The target is a ribbon-helix-helix CopG domain-containing protein from Sphingopyxis, possibly just one domain of it: MPRMTKQTVVSTRIDADTAALMDNLATAQGRSRAWLVAQAVREYAEREAEMLAFVEEGERSAREHPLISADEMHQWIATKRTEIQAKRNKDAT

The starting design is a 66-residue minibinder: VSALAERIIREIFEDARQDGSPPSLEELAERFLEEMDKLLEVGDADSMRVMQILKHIYHLLIDRRR

Predicted structure:
Amino acid sequence: MPRMTKQTVVSTRIDADTAALMDNLATAQGRSRAWLVAQAVREYAEREAEMLAFVEEGERSAREHPLISADEMHQWIATKRTEIQAKRNKDAT
Amino acid sequence: VSALAERIIREIFEDARQDGSPPSLEELAERFLEEMDKLLEVGDADSMRVMQILKHIYHLLIDRRR
Repeated sequence: MPRMTKQTVVSTRIDADTAALMDNLATAQGRSRAWLVAQAVREYAEREAEMLAFVEEGERSAREHPLISADEMHQWIATKRTEIQAKRNKDAT
Repeated sequence: VSALAERIIREIFEDARQDGSPPSLEELAERFLEEMDKLLEVGDADSMRVMQILKHIYHLLIDRRR
């Protein structure tokens, strides 16, 4: 039997200052407060789930591959720092 | 090992957020590399394993981002 779930209601209380910020943001973005709240909750849940999935994937990969040497790790880190600096140079131009 | 890796990753994301601002990819990448340098200084087998986990996650988050 297929399960069709469109939306569900979640109720909570937030402080007045936070509610006012959400109203101002909704107005500035041309959105309803309800839409903005739903978006914020979705983004938080997706970010947290992605982080946990990344940790789980990294743990599996580490078990499936030989332990990296200190020299290899030093070289990898140095390479990534060079890449970060190169990106900053492009963005500055 | 798993718990240490998760704790470090949470710290990286929290440090990079900068008080309500989303982190830039460069800021996030620098935080990863800083934590990996600390682990490399310790250099024991557990630290090396955690660094390998962080290296893979760096690839997924930063090298593959558009």

The site spans two helical stretches of the target. One carries Met51, Phe54 and Val55 among several glutamates. A loop from His65 to Ile68 leads into the other, where Met73, Trp76 and Ile77 precede the basic Lys80 and Arg81.

All structures and outcomes here are computed predictions, and none comes from an experiment. Each step mutates the working design, meaning the best binder so far. Mutated residues always belong to the binder, and residues in three-letter form belong to the target unless marked otherwise.

Q: What happens if we change glutamate 6 to leucine and aspartate 37 to glutamate? The first, in binder helix 1, only grazes Leu52 and Val55. The second, in helix 2, forms a salt bridge with Arg81.

A: The pair is predicted to stabilize the complex, and both mutations enter the working design. The leucine rests against Met51 and Val55, while the longer acid keeps its bridge and reaches Ile77. Better cover of hydrophobic surface probably helps, though either mutation could be responsible.

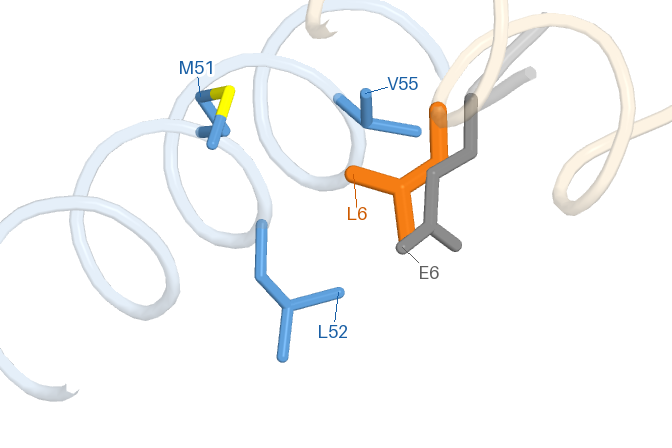
Glutamate 6 to leucine, with the old side chain gray, the new one orange, and target Met51, Leu52 and Val55 blue. Throughout, dashed lines are the polar contacts of just the one model drawn; some don't hold up in repeat predictions, and the text doesn't count them.

Q: How about glutamate 26 to serine, alanine 29 to glycine, leucine 33 to tyrosine and tyrosine 58 to glutamate? The glutamate lies near Asp91, and the alanine touches Ile84. The leucine nestles among Trp76, Ile77, Lys80 and Arg81, and the tyrosine, in binder helix 3, meets Trp76 and Lys80.

A: This step is predicted to destabilize the complex greatly. The binder cannot be placed reliably, so its new contacts are unknown. Crowding at position 33, a charge beside Trp76 and a helix loosened by glycine are all plausible causes.

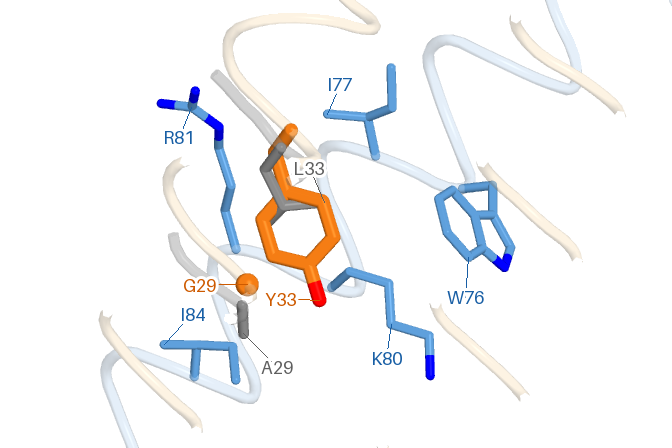
Leucine 33 to tyrosine and alanine 29 to glycine, with target Trp76, Ile77, Lys80, Arg81 and Ile84.

Q: What follows from serine 2 to valine, arginine 10 to glutamate, glutamate 26 to glutamine and leucine 60 to phenylalanine? The serine hydrogen-bonds to Glu59, and the arginine pairs with Glu48 while touching Met51. The glutamate neighbors Asp91, and the leucine meets Phe54 and Glu57.

A: The prediction is a destabilized complex. The valine touches Val55 and Glu59, the glutamine reaches Arg88, and the phenylalanine keeps only Phe54. Position 10 now sets an acid beside Glu48, and trading attraction for repulsion is a likely cost.

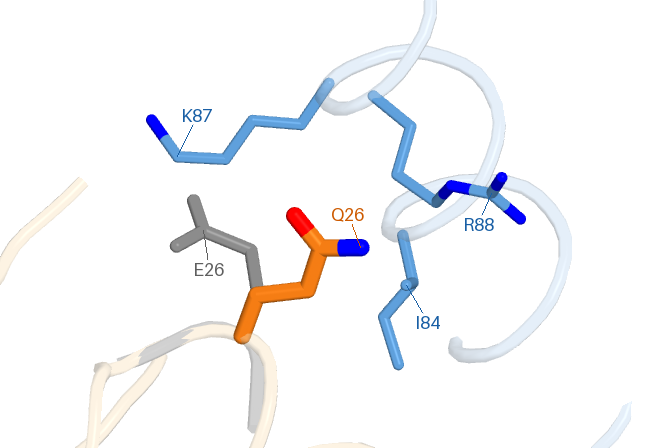
Glutamate 26 to glutamine, with target Ile84, Lys87 and Arg88.

Q: Suppose we change glutamate 37 to asparagine and aspartate 63 to histidine? The glutamate touches Ile77 and bridges to Arg81. The aspartate bridges to Lys80, close to Glu83.

A: Together they are predicted to destabilize the complex. The asparagine retains Ile77, but the histidine finds no lasting partner. Both salt bridges vanish, suggesting that this basic stretch prefers acids opposite it.

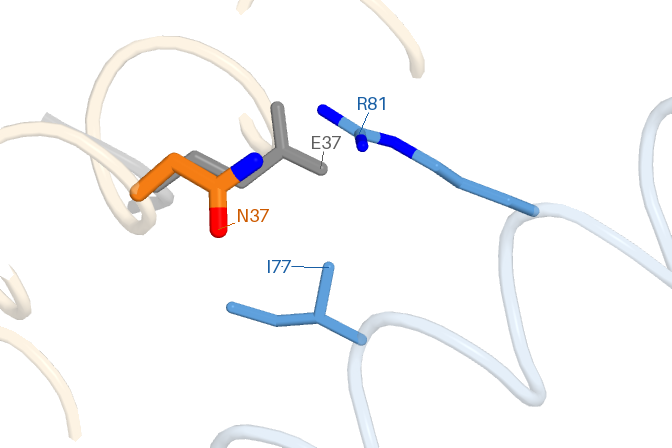
Glutamate 37 to asparagine, with target Ile77 and Arg81.

Q: What about glutamate 26 to threonine and arginine 66 to proline? The glutamate sits near Asp91, while the arginine ends the binder and has no regular partner on the target.

A: Predicted stability is essentially unchanged, so the working design stays. The threonine meets Arg88 and the proline remains free. Repulsion from Asp91 appears to be no great burden.

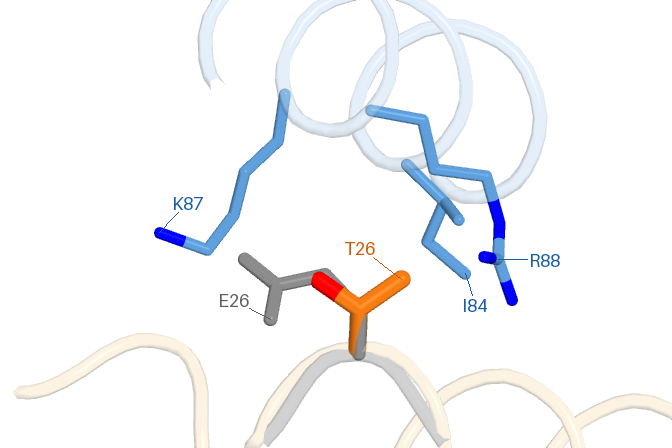
Glutamate 26 to threonine, with target Ile84, Lys87 and Arg88.

Q: How do glutamine 52 to isoleucine and histidine 56 to leucine fare? The glutamine touches Ala62, Leu67 and Ile68 and hydrogen-bonds to the backbone of Pro66 and Ile68. The histidine lies along Glu57 and Gly58 and hydrogen-bonds to Ser61.

A: They are predicted to destabilize the complex. The isoleucine keeps Ala62 and Ile68, while the leucine merely brushes Phe54 and Gly58. Neither side chain can form hydrogen bonds, which may loosen the hold around the target's loop.

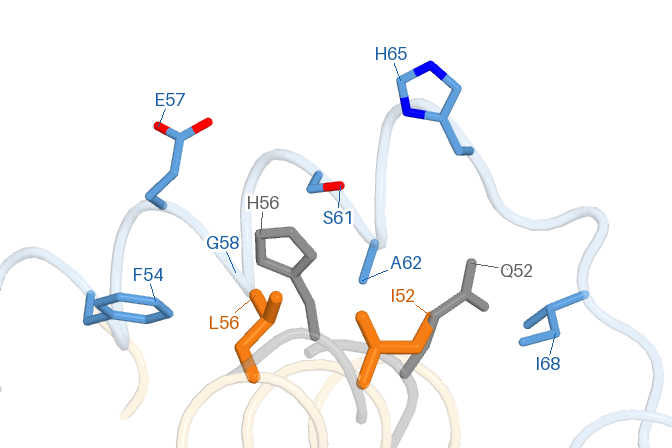
Glutamine 52 to isoleucine and histidine 56 to leucine, with target Phe54, Gly58, Ser61, Ala62 and Ile68.

Q: And lysine 55 to methionine with histidine 56 to tyrosine? The lysine lies against Ile68, Met73 and Trp76, and the histidine against Glu57, Gly58 and Ser61.

A: This combination is predicted to stabilize the complex and is carried forward. Methionine keeps the same hydrophobic neighbors, which presumably suit an uncharged chain. Tyrosine gives up the hydrogen bond to Ser61 but spreads across Ser61, Ala62 and His65, so that bond seems dispensable. The two contributions cannot be separated.

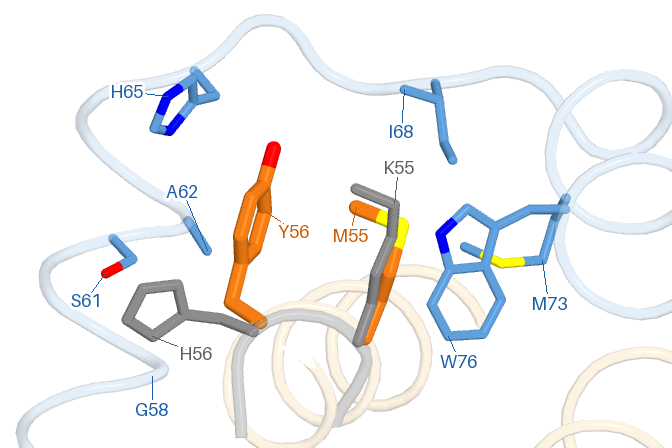
Histidine 56 to tyrosine and lysine 55 to methionine, with target Ser61, Ala62, His65, Ile68, Met73 and Trp76.

Q: What comes of valine 1 to methionine and isoleucine 57 to valine? The binder's first residue touches Leu52 and Glu56, and the isoleucine touches Phe54 and Val55.

A: The complex is predicted to be about as stable as before, and neither mutation is kept. The methionine reaches Leu52, Val55 and Glu59, while position 57 loses Val55. A gain and a loss may cancel, or both may be minor.

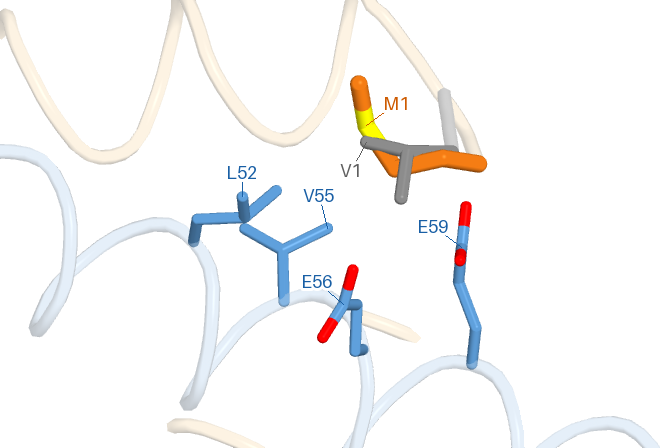
Valine 1 to methionine, with target Leu52, Val55, Glu56 and Glu59.

Q: What if we combine serine 2 to histidine, methionine 55 to isoleucine, tyrosine 56 to asparagine and isoleucine 57 to leucine? The serine's backbone hydrogen-bonds to Glu59. The methionine meets Ile68, Met73 and Trp76; the tyrosine Ser61, Ala62 and His65; the isoleucine Phe54 and Val55.

A: Destabilization is predicted. The histidine hydrogen-bonds to Glu59, but position 55 loses Met73, position 56 loses His65, and position 57 trades Val55 for Gly58. Helix 3 probably fits less snugly.

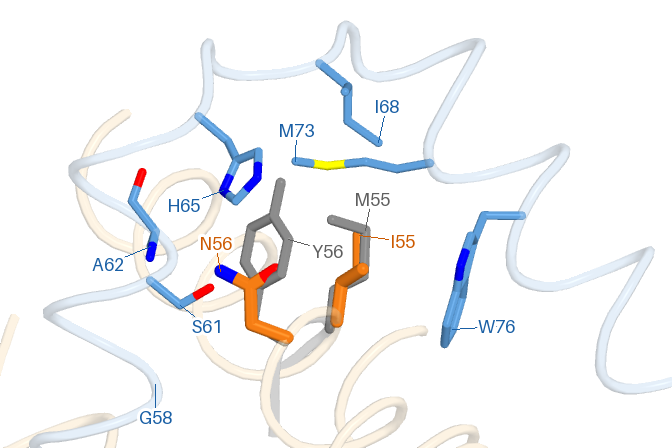
Tyrosine 56 to asparagine and methionine 55 to isoleucine, with target Ser61, Ala62, His65, Ile68, Met73 and Trp76.

Q: How about valine 1 to methionine, isoleucine 9 to leucine, methionine 51 to alanine and leucine 61 to isoleucine? In order, these touch Leu52 and Glu56; the target's own Met51 and Val55; Met73; and Phe54.

A: The set is predicted to stabilize the complex, and all four join the working design. The new methionine covers Leu52 and Val55, position 9 keeps only Met51, and positions 51 and 61 retain their partners. Binder Met36 gains Ile77 as binder Met55 loses Met73. Subtle repacking may be at work, but the contacts offer no clear explanation.

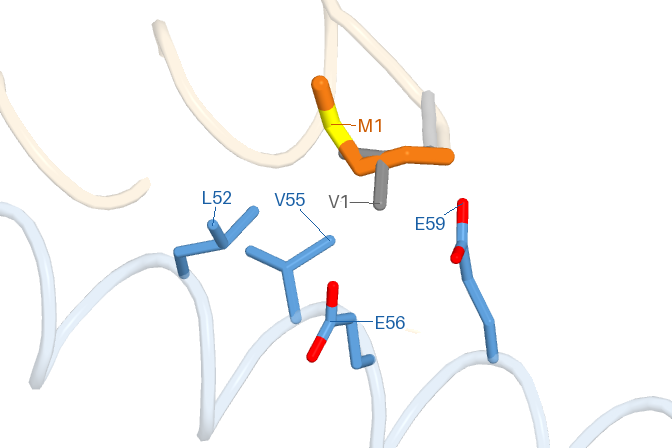
Valine 1 to methionine, beside target Leu52, Val55, Glu56 and Glu59.

Q: What do glutamate 34 to aspartate and alanine 45 to aspartate do? The glutamate just reaches Arg81, and the alanine has no consistent contact with the target.

A: They leave predicted stability about level and are not adopted. Position 34 and binder Glu30 both gain salt bridges to Arg81. That arginine already pairs with binder Glu37, so further acids may add little.

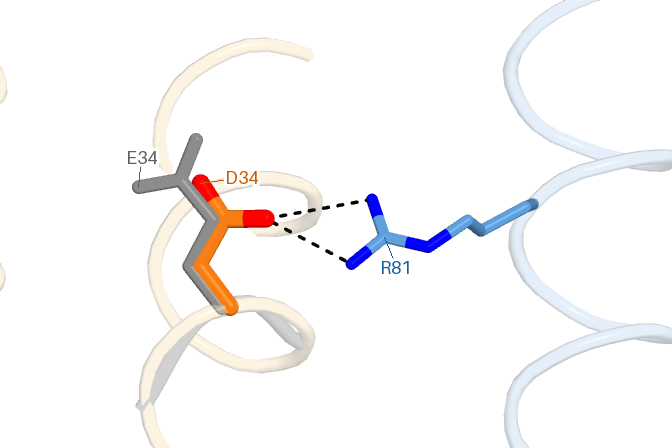
Glutamate 34 to aspartate, with target Arg81.

Q: Suppose we change glutamine 52 to tryptophan and tyrosine 56 to tryptophan? The glutamine touches Leu67 and hydrogen-bonds to the loop backbone, and the tyrosine covers Ser61, Ala62 and His65.

A: No real shift in stability is predicted, and the working design stands. Position 52 now hydrogen-bonds to the backbone of Ala62 and spreads over Pro66, Leu67, Ile68 and Met73, perhaps just repaying the lost bonds. Position 56 keeps its partners, suggesting that either large ring serves.

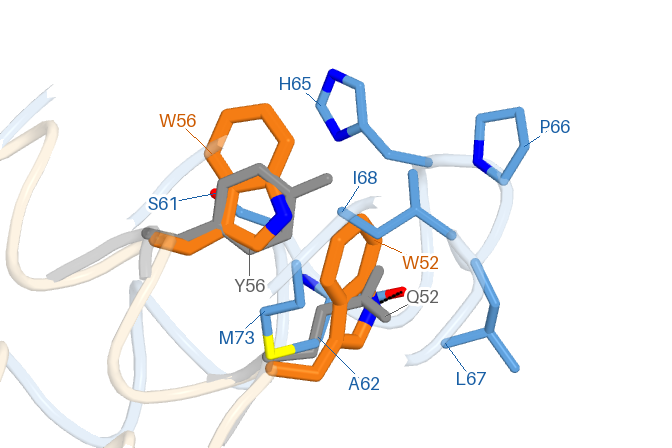
Glutamine 52 to tryptophan and tyrosine 56 to tryptophan, with target Ser61, Ala62, His65 through Ile68, and Met73.

Q: What about methionine 1 to aspartate and tyrosine 58 to leucine? The methionine lies on Leu52 and Val55, the tyrosine on Trp76 and Lys80.

A: These are predicted to destabilize the complex. The aspartate only skims Glu59, and the leucine keeps Trp76 alone. Binder Asp63 also loses its bridge to Lys80. Uncovering the hydrophobic patch and releasing Lys80 could both contribute.

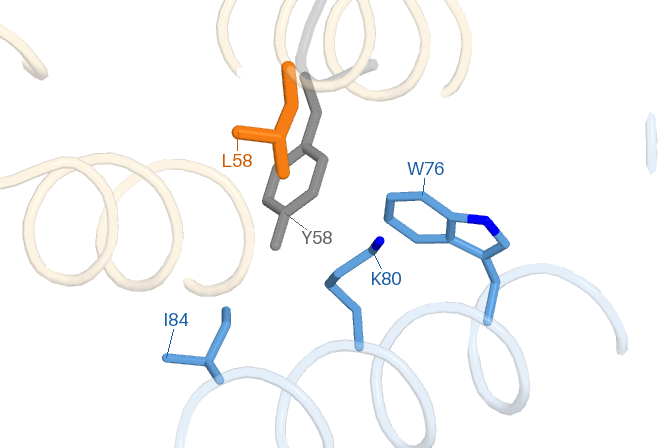
Tyrosine 58 to leucine, with target Trp76, Lys80 and Ile84.

Q: Where do leucine 9 to alanine, glutamate 26 to lysine, isoleucine 57 to methionine and aspartate 63 to threonine lead? In order, the old residues meet Met51; Ile84 and Lys87; Phe54 and Val55; and, through a salt bridge, Lys80.

A: A less stable complex is predicted. Positions 9 and 57 keep their partners, but the lysine puts positive charge near Arg88 and the threonine abandons Lys80. Poorer charge matching is a reasonable suspect, as is alanine's thinner cover of Met51.

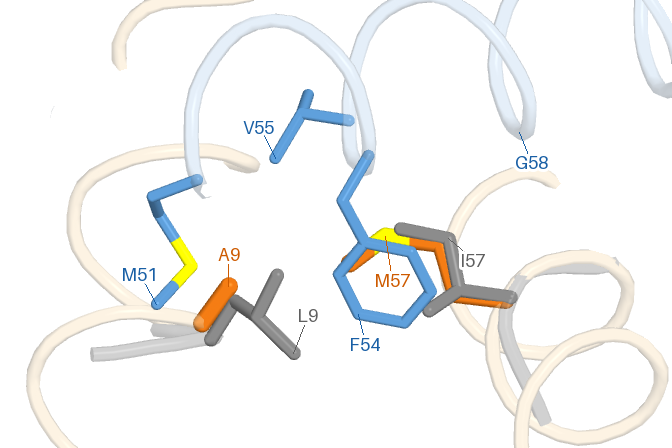
Isoleucine 57 to methionine and leucine 9 to alanine, with target Met51, Phe54, Val55 and Gly58.

Q: What happens with isoleucine 61 to glutamate and arginine 65 to lysine? The isoleucine rests on Phe54, and the arginine lightly brushes Glu50 and Phe54.

A: The pair is predicted to destabilize the complex severely. The glutamate still meets Phe54 but lies near Glu50, the lysine holds nothing, and binder Leu60 loses Phe54. The likeliest cause is a negative charge pressed against an aromatic ring beside another acid.

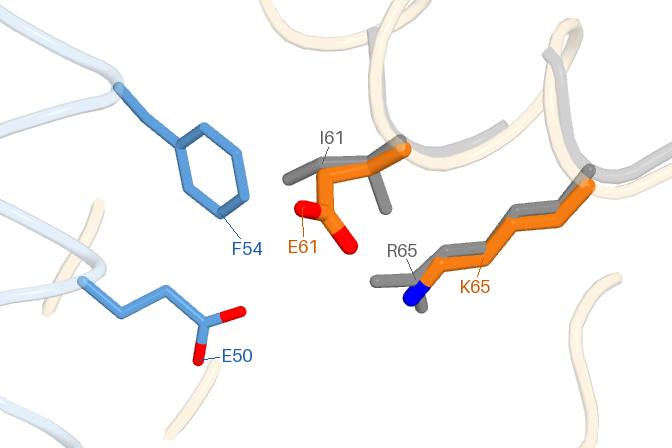
Isoleucine 61 to glutamate and arginine 65 to lysine, with target Glu50 and Phe54.

Q: How do arginine 10 to leucine, arginine 49 to isoleucine, aspartate 63 to asparagine and arginine 66 to methionine fare? Position 10 bridges to Glu48 and touches Met51, and position 63 bridges to Lys80. Position 49 grazes Arg63 and Leu67, and position 66 grazes Glu83 and Ile84.

A: The step is predicted to destabilize the complex. The methionine finds Lys87, but the leucine scarcely reaches its old partners, and the isoleucine and asparagine have none. The two lost salt bridges probably outweigh the new contact.

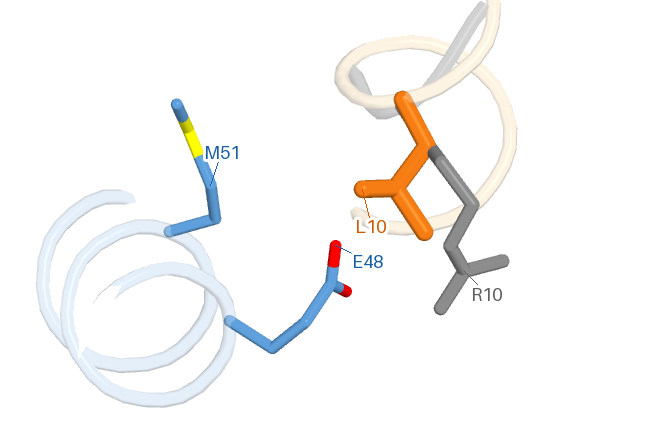
Arginine 10 to leucine, with target Glu48 and Met51.

The best design overall comes from the tenth step and is predicted to form a far more stable complex than the starting one. It carries binder Met1, Leu6, Leu9, Glu37, Ala51, Met55, Tyr56 and Ile61: MSALALRILREIFEDARQDGSPPSLEELAERFLEEMEKLLEVGDADSMRVAQILMYIYHLIIDRRR

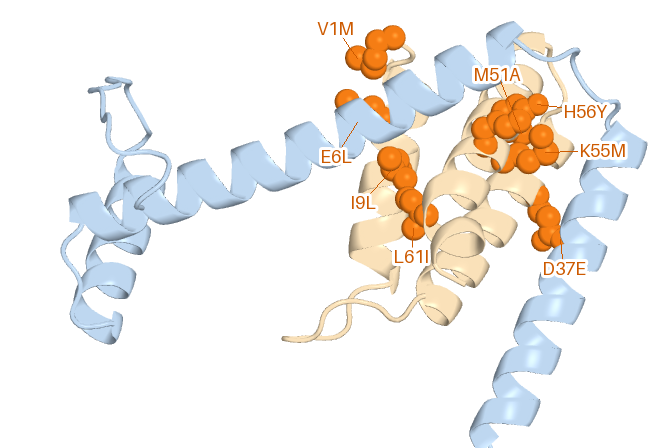
The final complex, with the target pale blue, the binder pale orange, and side chains that differ from the start as orange spheres.

What, then, does this target want? The predictions favor hydrophobic cover on both helical stretches. Binder positions 1, 6, 9 and 13 cover Met51, Leu52 and Val55, while 57, 60 and 61 surround Phe54. Binder Leu33, Met36, Leu40, Met55 and Tyr58 line the surface from Ile68 to Arg81. Near the loop, the predictions favor a large aromatic ring at binder position 56 and a side chain at 52 that can hydrogen-bond to the target's backbone.

They also favor matching charges: binder Arg10 opposite Glu48, and acids at binder positions 37 and 63 opposite Arg81 and Lys80. Because every step combines mutations, these assignments remain inferences. The changes to avoid appear to be breaking those salt bridges, disturbing binder positions 29, 33 and 58 together, and placing an acid against Phe54.